The nanobody covers a mostly helical surface of an Rrf2 family transcriptional regulator from Pseudomonadota, where tyrosines and small aliphatic side chains lie among histidines and positively charged residues. All structures and binding effects described here come from a prediction model, not from experiments.

Target: MRLTRYTDYGLRTLIYLGLKPEGLSTVPEIAACYGISEHHLTKIVGALAHLGHIRTLRGRNGGFSLARK

Starting nanobody: QVQLVESGGGLVQAGGSLRLSCAASGRTDIIEAYGWFRQAQGKEREFVATISVGDGRTYYTNSVKGRFTISRDDATNTVYLQMNSLKPEDTAIYYCAAADMDFGPVGYLDFLYDYWGQGTQVTVSS

Numbering is sequential along each chain, with no antibody scheme. At the start, CDR3 makes nearly all the contacts, while E32 in CDR1 forms a salt bridge with target R5. Each step mutates the template, meaning the best nanobody so far.

## Step 1: M101W and P105E

Together, these CDR3 mutations are predicted to boost binding. M101 lay against target Y6, Y9, H40 and I44. Tryptophan keeps those neighbours, reaches R5 and hydrogen bonds to H40, although binder D100 and F103 lose some contacts. Position 105 has no steady contact before or after, so the broad indole ring is the likelier contributor, though the pair cannot prove it. Both mutations enter the template.

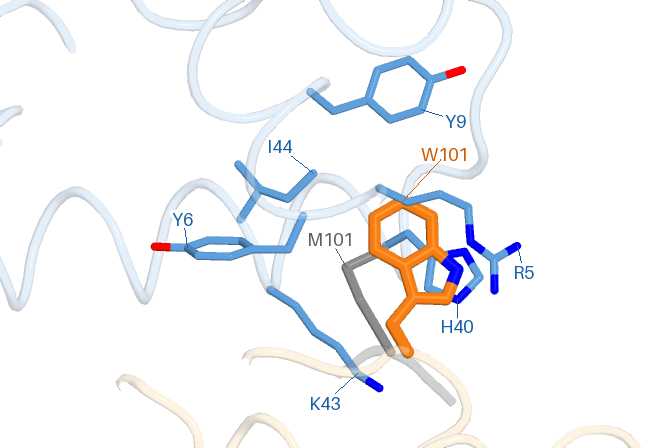
M101W with the old side chain gray, the new one orange, and target R5, Y6, Y9, H40, K43 and I44 blue. These views use one predicted model apiece and draw its polar contacts as dashes; the text goes by what most predictions agree on, which may be fewer bonds.

## Step 2: F111M

With F111M in CDR3, predicted binding is weaker. Phenylalanine covered target G46 and A47, whereas methionine touches K43 and G46. Such small residues leave a flat patch of helix, which a ring probably covers better than a flexible chain. F111 stays.

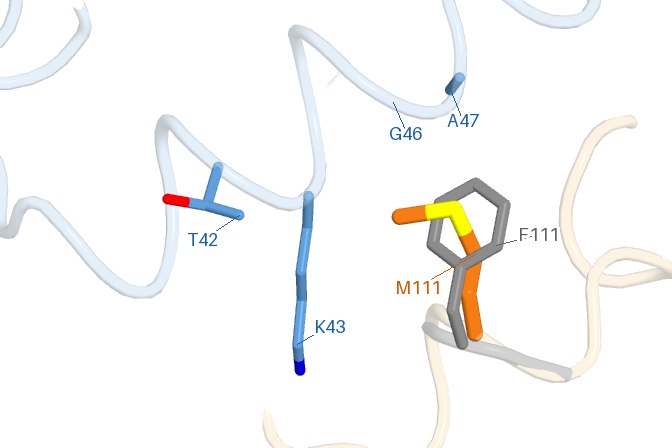
F111M beside target T42, K43, G46 and A47.

## Step 3: D100G and D102Y

This CDR3 pair is expected to reduce affinity sharply. D100 had a hydrogen bond to target H40 and a salt bridge to K43, while glycine only grazes R5. Y102 settles against target T4, which the aspartate merely brushed, but that apparently cannot repay the lost polar contacts. Neither is kept.

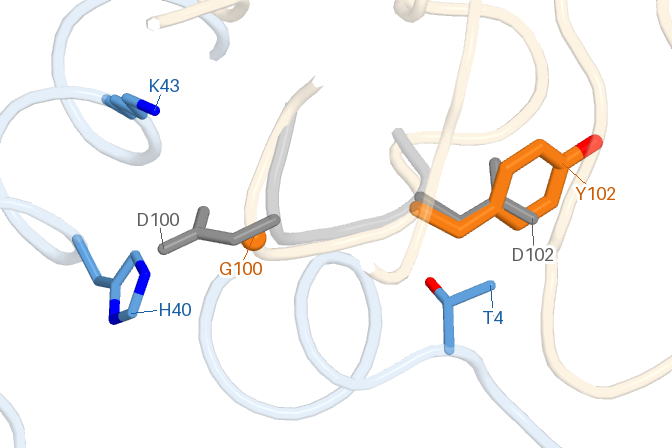
D100G and D102Y with target T4, H40 and K43.

## Step 4: Y108P and L112S

The predicted effect of these CDR3 mutations is strongly negative, and both are dropped. Y108 lay against target H50 and hydrogen bonded to it, while L112 held target K43 through packing and a backbone hydrogen bond. The variant cannot be placed reliably. Proline may distort the loop, and serine offers little nonpolar surface.

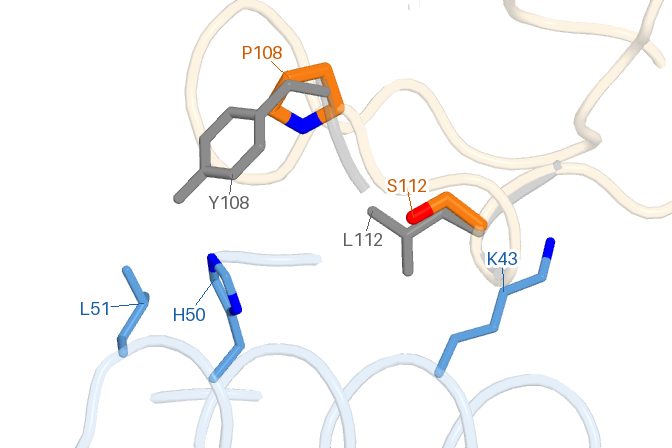
Y108P and L112S near target K43, H50 and L51.

## Step 5: W101F

W101F is predicted to diminish binding. Phenylalanine touches the same target residues but has no ring NH to bond with H40. Binder Y108 also loses its hydrogen bond to target H50. Aromatic character alone seems insufficient, so the larger, hydrogen-bonding tryptophan remains.

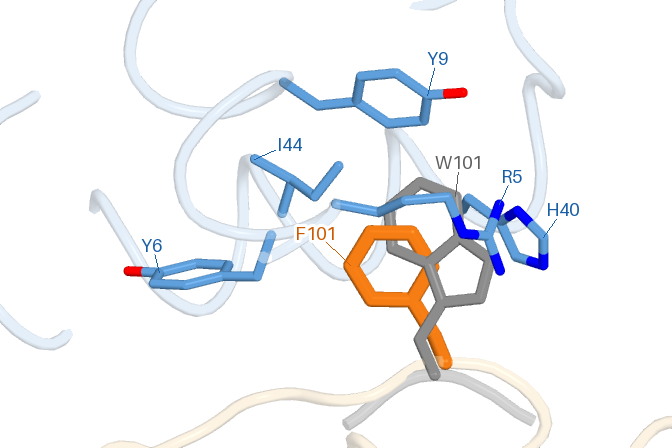
W101F among target R5, Y6, Y9, H40 and I44.

## Step 6: V106W and F111S

Predicted binding is much weaker with this CDR3 pair. W106 keeps valine's contacts with target Y6 and L51 and adds A47. However, S111 leaves the target's G46 and A47, and binder Y108 lets go of target H50. Either added bulk or the missing ring could be responsible, and the template takes neither change.

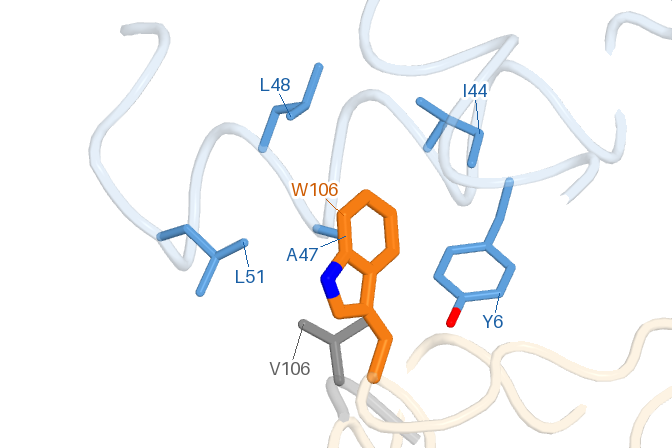
V106W against target Y6, I44, A47, L48 and L51.

## Step 7: D114K

This charge reversal in CDR3 is expected to reduce affinity greatly. D114 formed a hydrogen bond with target H39 and a salt bridge with K43. The variant has no dependable bound structure, plausibly because lysine puts a positive charge next to another. D114 is retained.

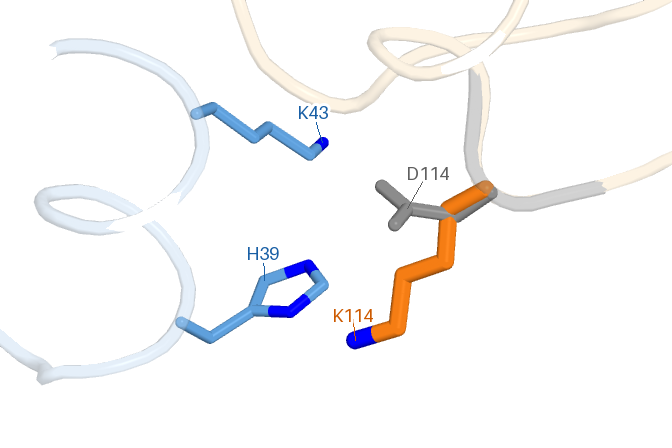
D114K laid onto the earlier design's pose, beside target H39 and K43.

## Step 8: F103W and L109S

These CDR3 mutations are predicted to diminish binding substantially and are discarded. W103 adds target I44 to phenylalanine's contacts with Y6 and K43, but S109 only skims target H50, where leucine covered A47 and H50. Despite gains nearby, the binder also loses the D100 salt bridge and the Y108 hydrogen bond. The two mutations' shares cannot be separated.

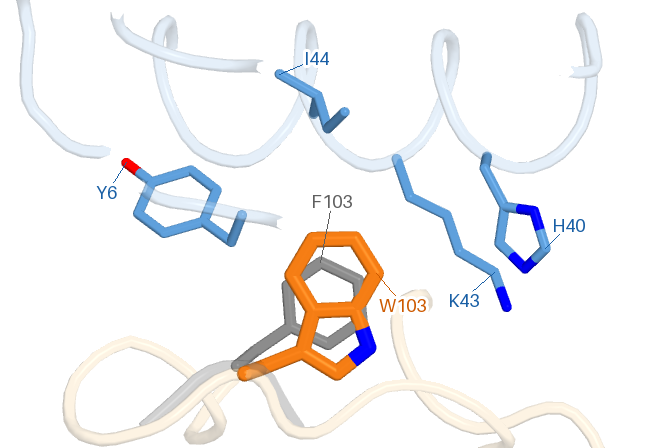
F103W with target Y6, H40, K43 and I44.

## Step 9: F103Y and V106S

For this pair, the predicted effect is positive. S106 gives up valine's contact with target L51 but stays against Y6 and now hydrogen bonds to it. Y103 also keeps target Y6, although both it and binder D100 lose their contacts with K43. The new hydrogen bond may outweigh those losses, but neither mutation is tested alone. Both join the template.

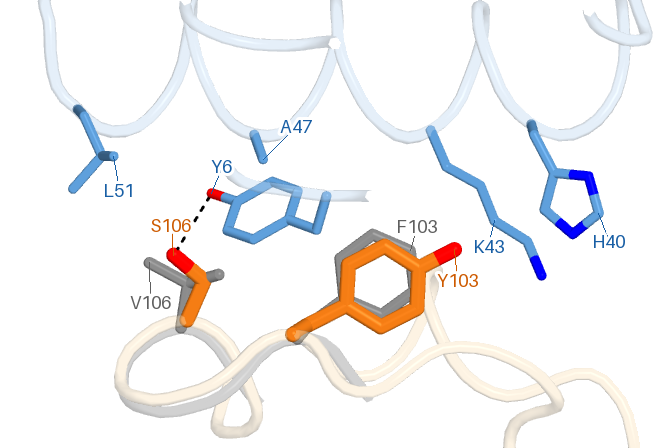
F103Y and V106S near target Y6, H40, K43, A47 and L51.

## Step 10: D102F and L112H

Predicted binding becomes far weaker with these two, so the template stands. D102 had only glancing contact with target T4 and Y6, whereas L112 engaged K43, and the variant yields no trustworthy placement. Polar histidine may suit the lysine's hydrocarbon stem less well than leucine, though F102 could also contribute.

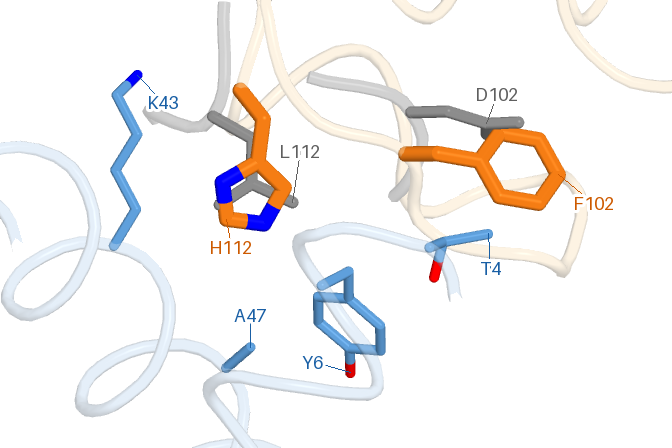
D102F and L112H with target T4, Y6, K43 and A47.

## Step 11: Y108R and F111M

This combination is expected to reduce affinity and is not kept. Y108 rested on target H50, but arginine finds no stable partner. M111 keeps target G46 and loses A47, as in step 2, so the methionine may explain at least part of the decline.

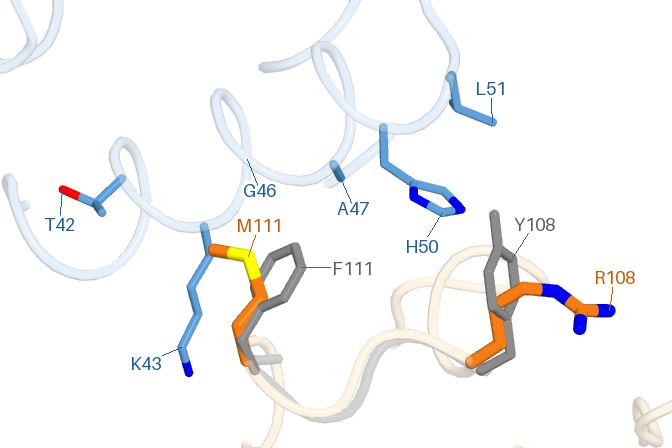
Y108R and F111M along target K43, G46, A47, H50 and L51.

## Step 12: L109F

L109F leaves predicted binding essentially unchanged. The ring keeps leucine's contacts with target A47 and H50 and adds L51, while binder F111 replaces Y108 against H50. The site seems to accept either hydrophobic side chain, and the template keeps leucine.

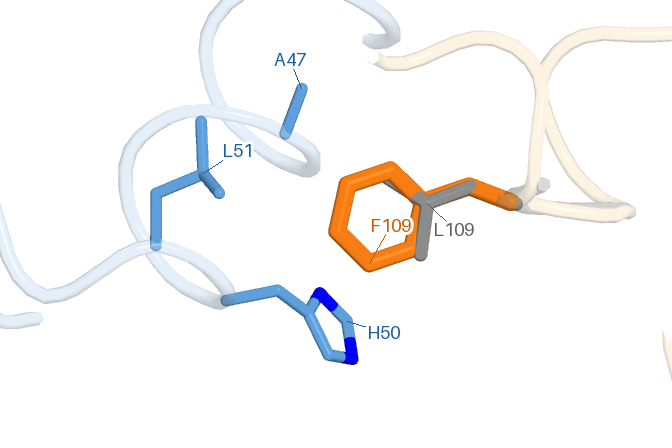
L109F beside target A47, H50 and L51.

## Step 13: D100N and L112Y

The pair has a strongly negative predicted effect and is set aside. In the template, D100 hydrogen bonds with target R5 and H40, and L112 holds target K43. No reliable complex emerges for the variant. Removing a negative charge near basic residues, or crowding K43 with a ring, might be the cause.

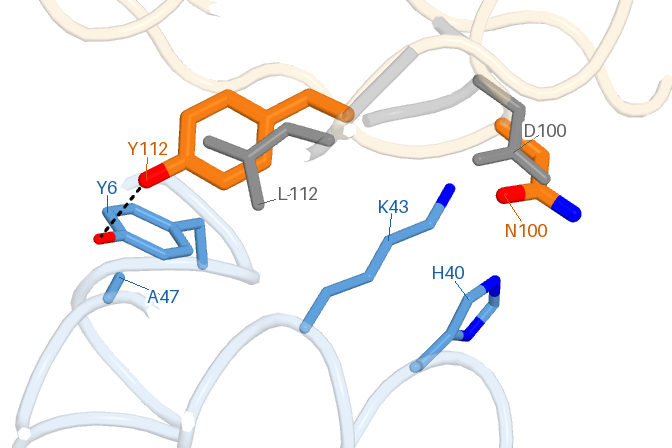
D100N and L112Y with target Y6, H40, K43 and A47.

## Step 14: R57W

R57W in CDR2 is expected to enhance affinity. The arginine made no lasting contact, whereas tryptophan lies against R2, in a loop of the target. R2 also gains a hydrogen bond from binder S52 and salt bridges with binder D55 and D102. Replacing a like charge with an aromatic face probably lets R2 settle among these acids. W57 is carried forward.

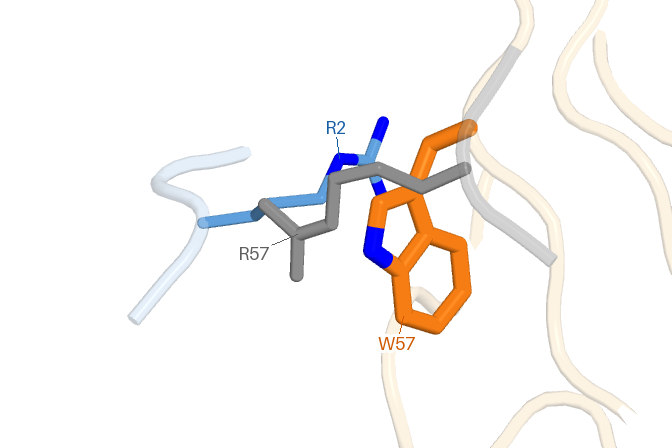
R57W next to target R2.

## Step 15: W101E

W101E is predicted to diminish binding severely. Glutamate forms a salt bridge with target R5 but abandons Y6, Y9, H40 and I44, and binder E32 loses its own bridge to R5. One ion pair apparently just replaces another while the packing disappears. W101 stays.

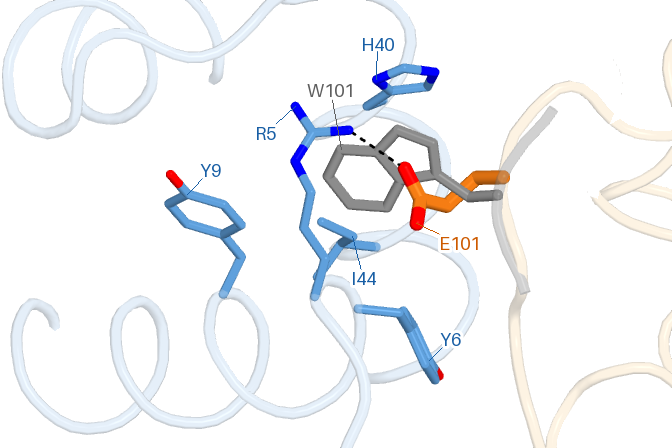
W101E among target R5, Y6, Y9, H40 and I44.

## Step 16: D114S

With D114S, predicted binding is much weaker, and the mutation is rejected. The carboxylate that engaged target H39 and K43 is gone, and the binder's placement becomes uncertain. Since neutral serine fails as lysine did, repulsion alone is unlikely to explain step 7: the aspartate itself appears necessary.

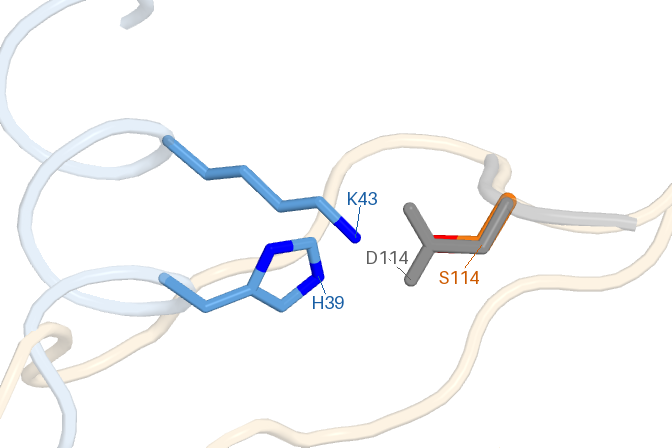
D114S laid onto the earlier design's pose, beside target H39 and K43.

## Step 17: W57R and W101M

Restoring these two starting residues has a negative predicted effect. The whole network around target R2 dissolves, and M101 lacks tryptophan's contact with target I44 and hydrogen bond to H40. This agrees with steps 1 and 14, and both tryptophans remain.

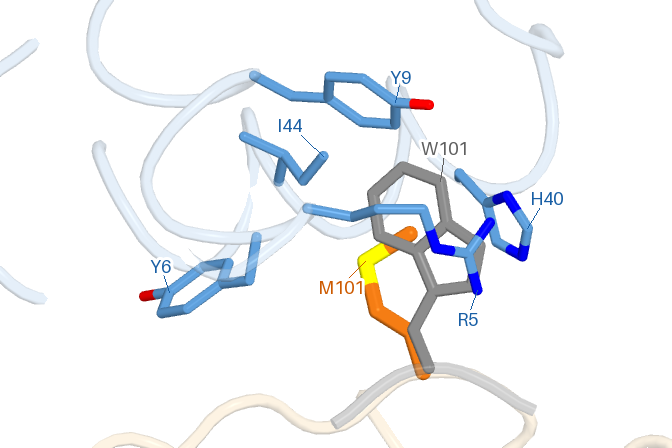
W101M with target R5, Y6, Y9, H40 and I44.

## Step 18: S52R and S106Y

These mutations, in CDR2 and CDR3 respectively, are expected to reduce affinity markedly. R52 loses serine's hydrogen bond to target R2, and binder D55, W57 and D102 release R2 too, perhaps because a positive charge is nearby again. Y106 touches target Y6 and L51 but no longer hydrogen bonds to Y6. Either change could matter, and neither is adopted.

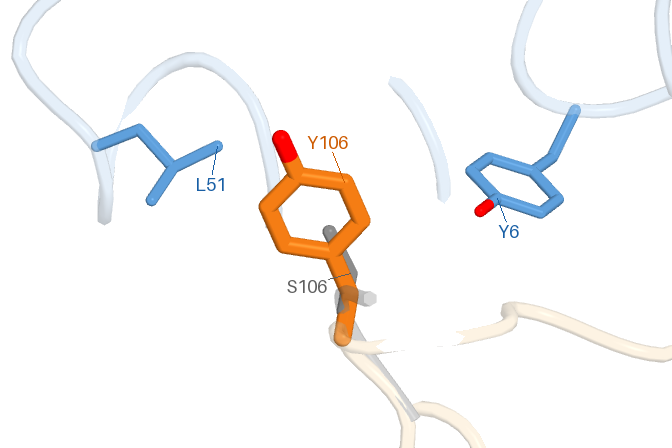
S106Y beside target Y6 and L51.

## The resulting design

The best design is the template from step 14, carrying R57W, M101W, F103Y, P105E and V106S. Its predicted binding is far stronger than the starting nanobody's, and its interface is modelled with confidence.

Final nanobody: QVQLVESGGGLVQAGGSLRLSCAASGRTDIIEAYGWFRQAQGKEREFVATISVGDGWTYYTNSVKGRFTISRDDATNTVYLQMNSLKPEDTAIYYCAAADWDYGESGYLDFLYDYWGQGTQVTVSS

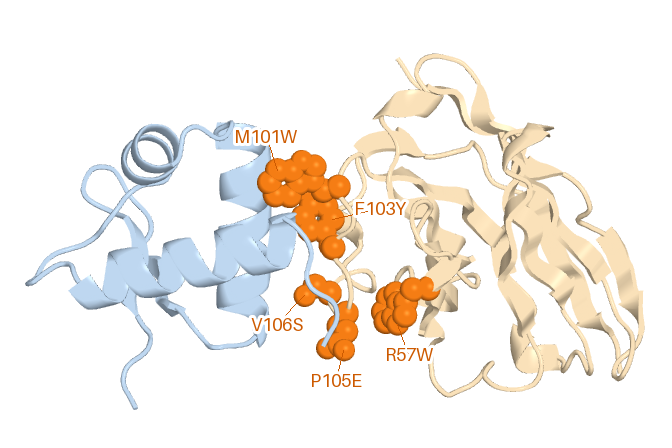
The final complex, with the target pale blue, the binder pale orange and side chains that differ from the start as orange spheres.

## What this target wants

The predictions favor tryptophan at binder position 101, where it spans target R5, Y6, Y9, H40 and I44 and supplies a hydrogen bond. They favor another at 57, which joins binder S52, D55 and D102 around target R2. Single mutations also support aspartate at 114, facing target H39 and K43, and phenylalanine at 111, over target G46 and A47. Position 109 accepts leucine or phenylalanine.

Paired mutations give softer support for the binder's acidic D100, aliphatic L112, tyrosines at 103 and 108, and a small hydrogen-bonding residue at 106 beside target Y6. The predictions argue against placing positive charge near target R2 or K43, removing the acids that face this basic surface, and trading well-seated hydrophobic side chains at 101, 109, 111 or 112 for polar ones.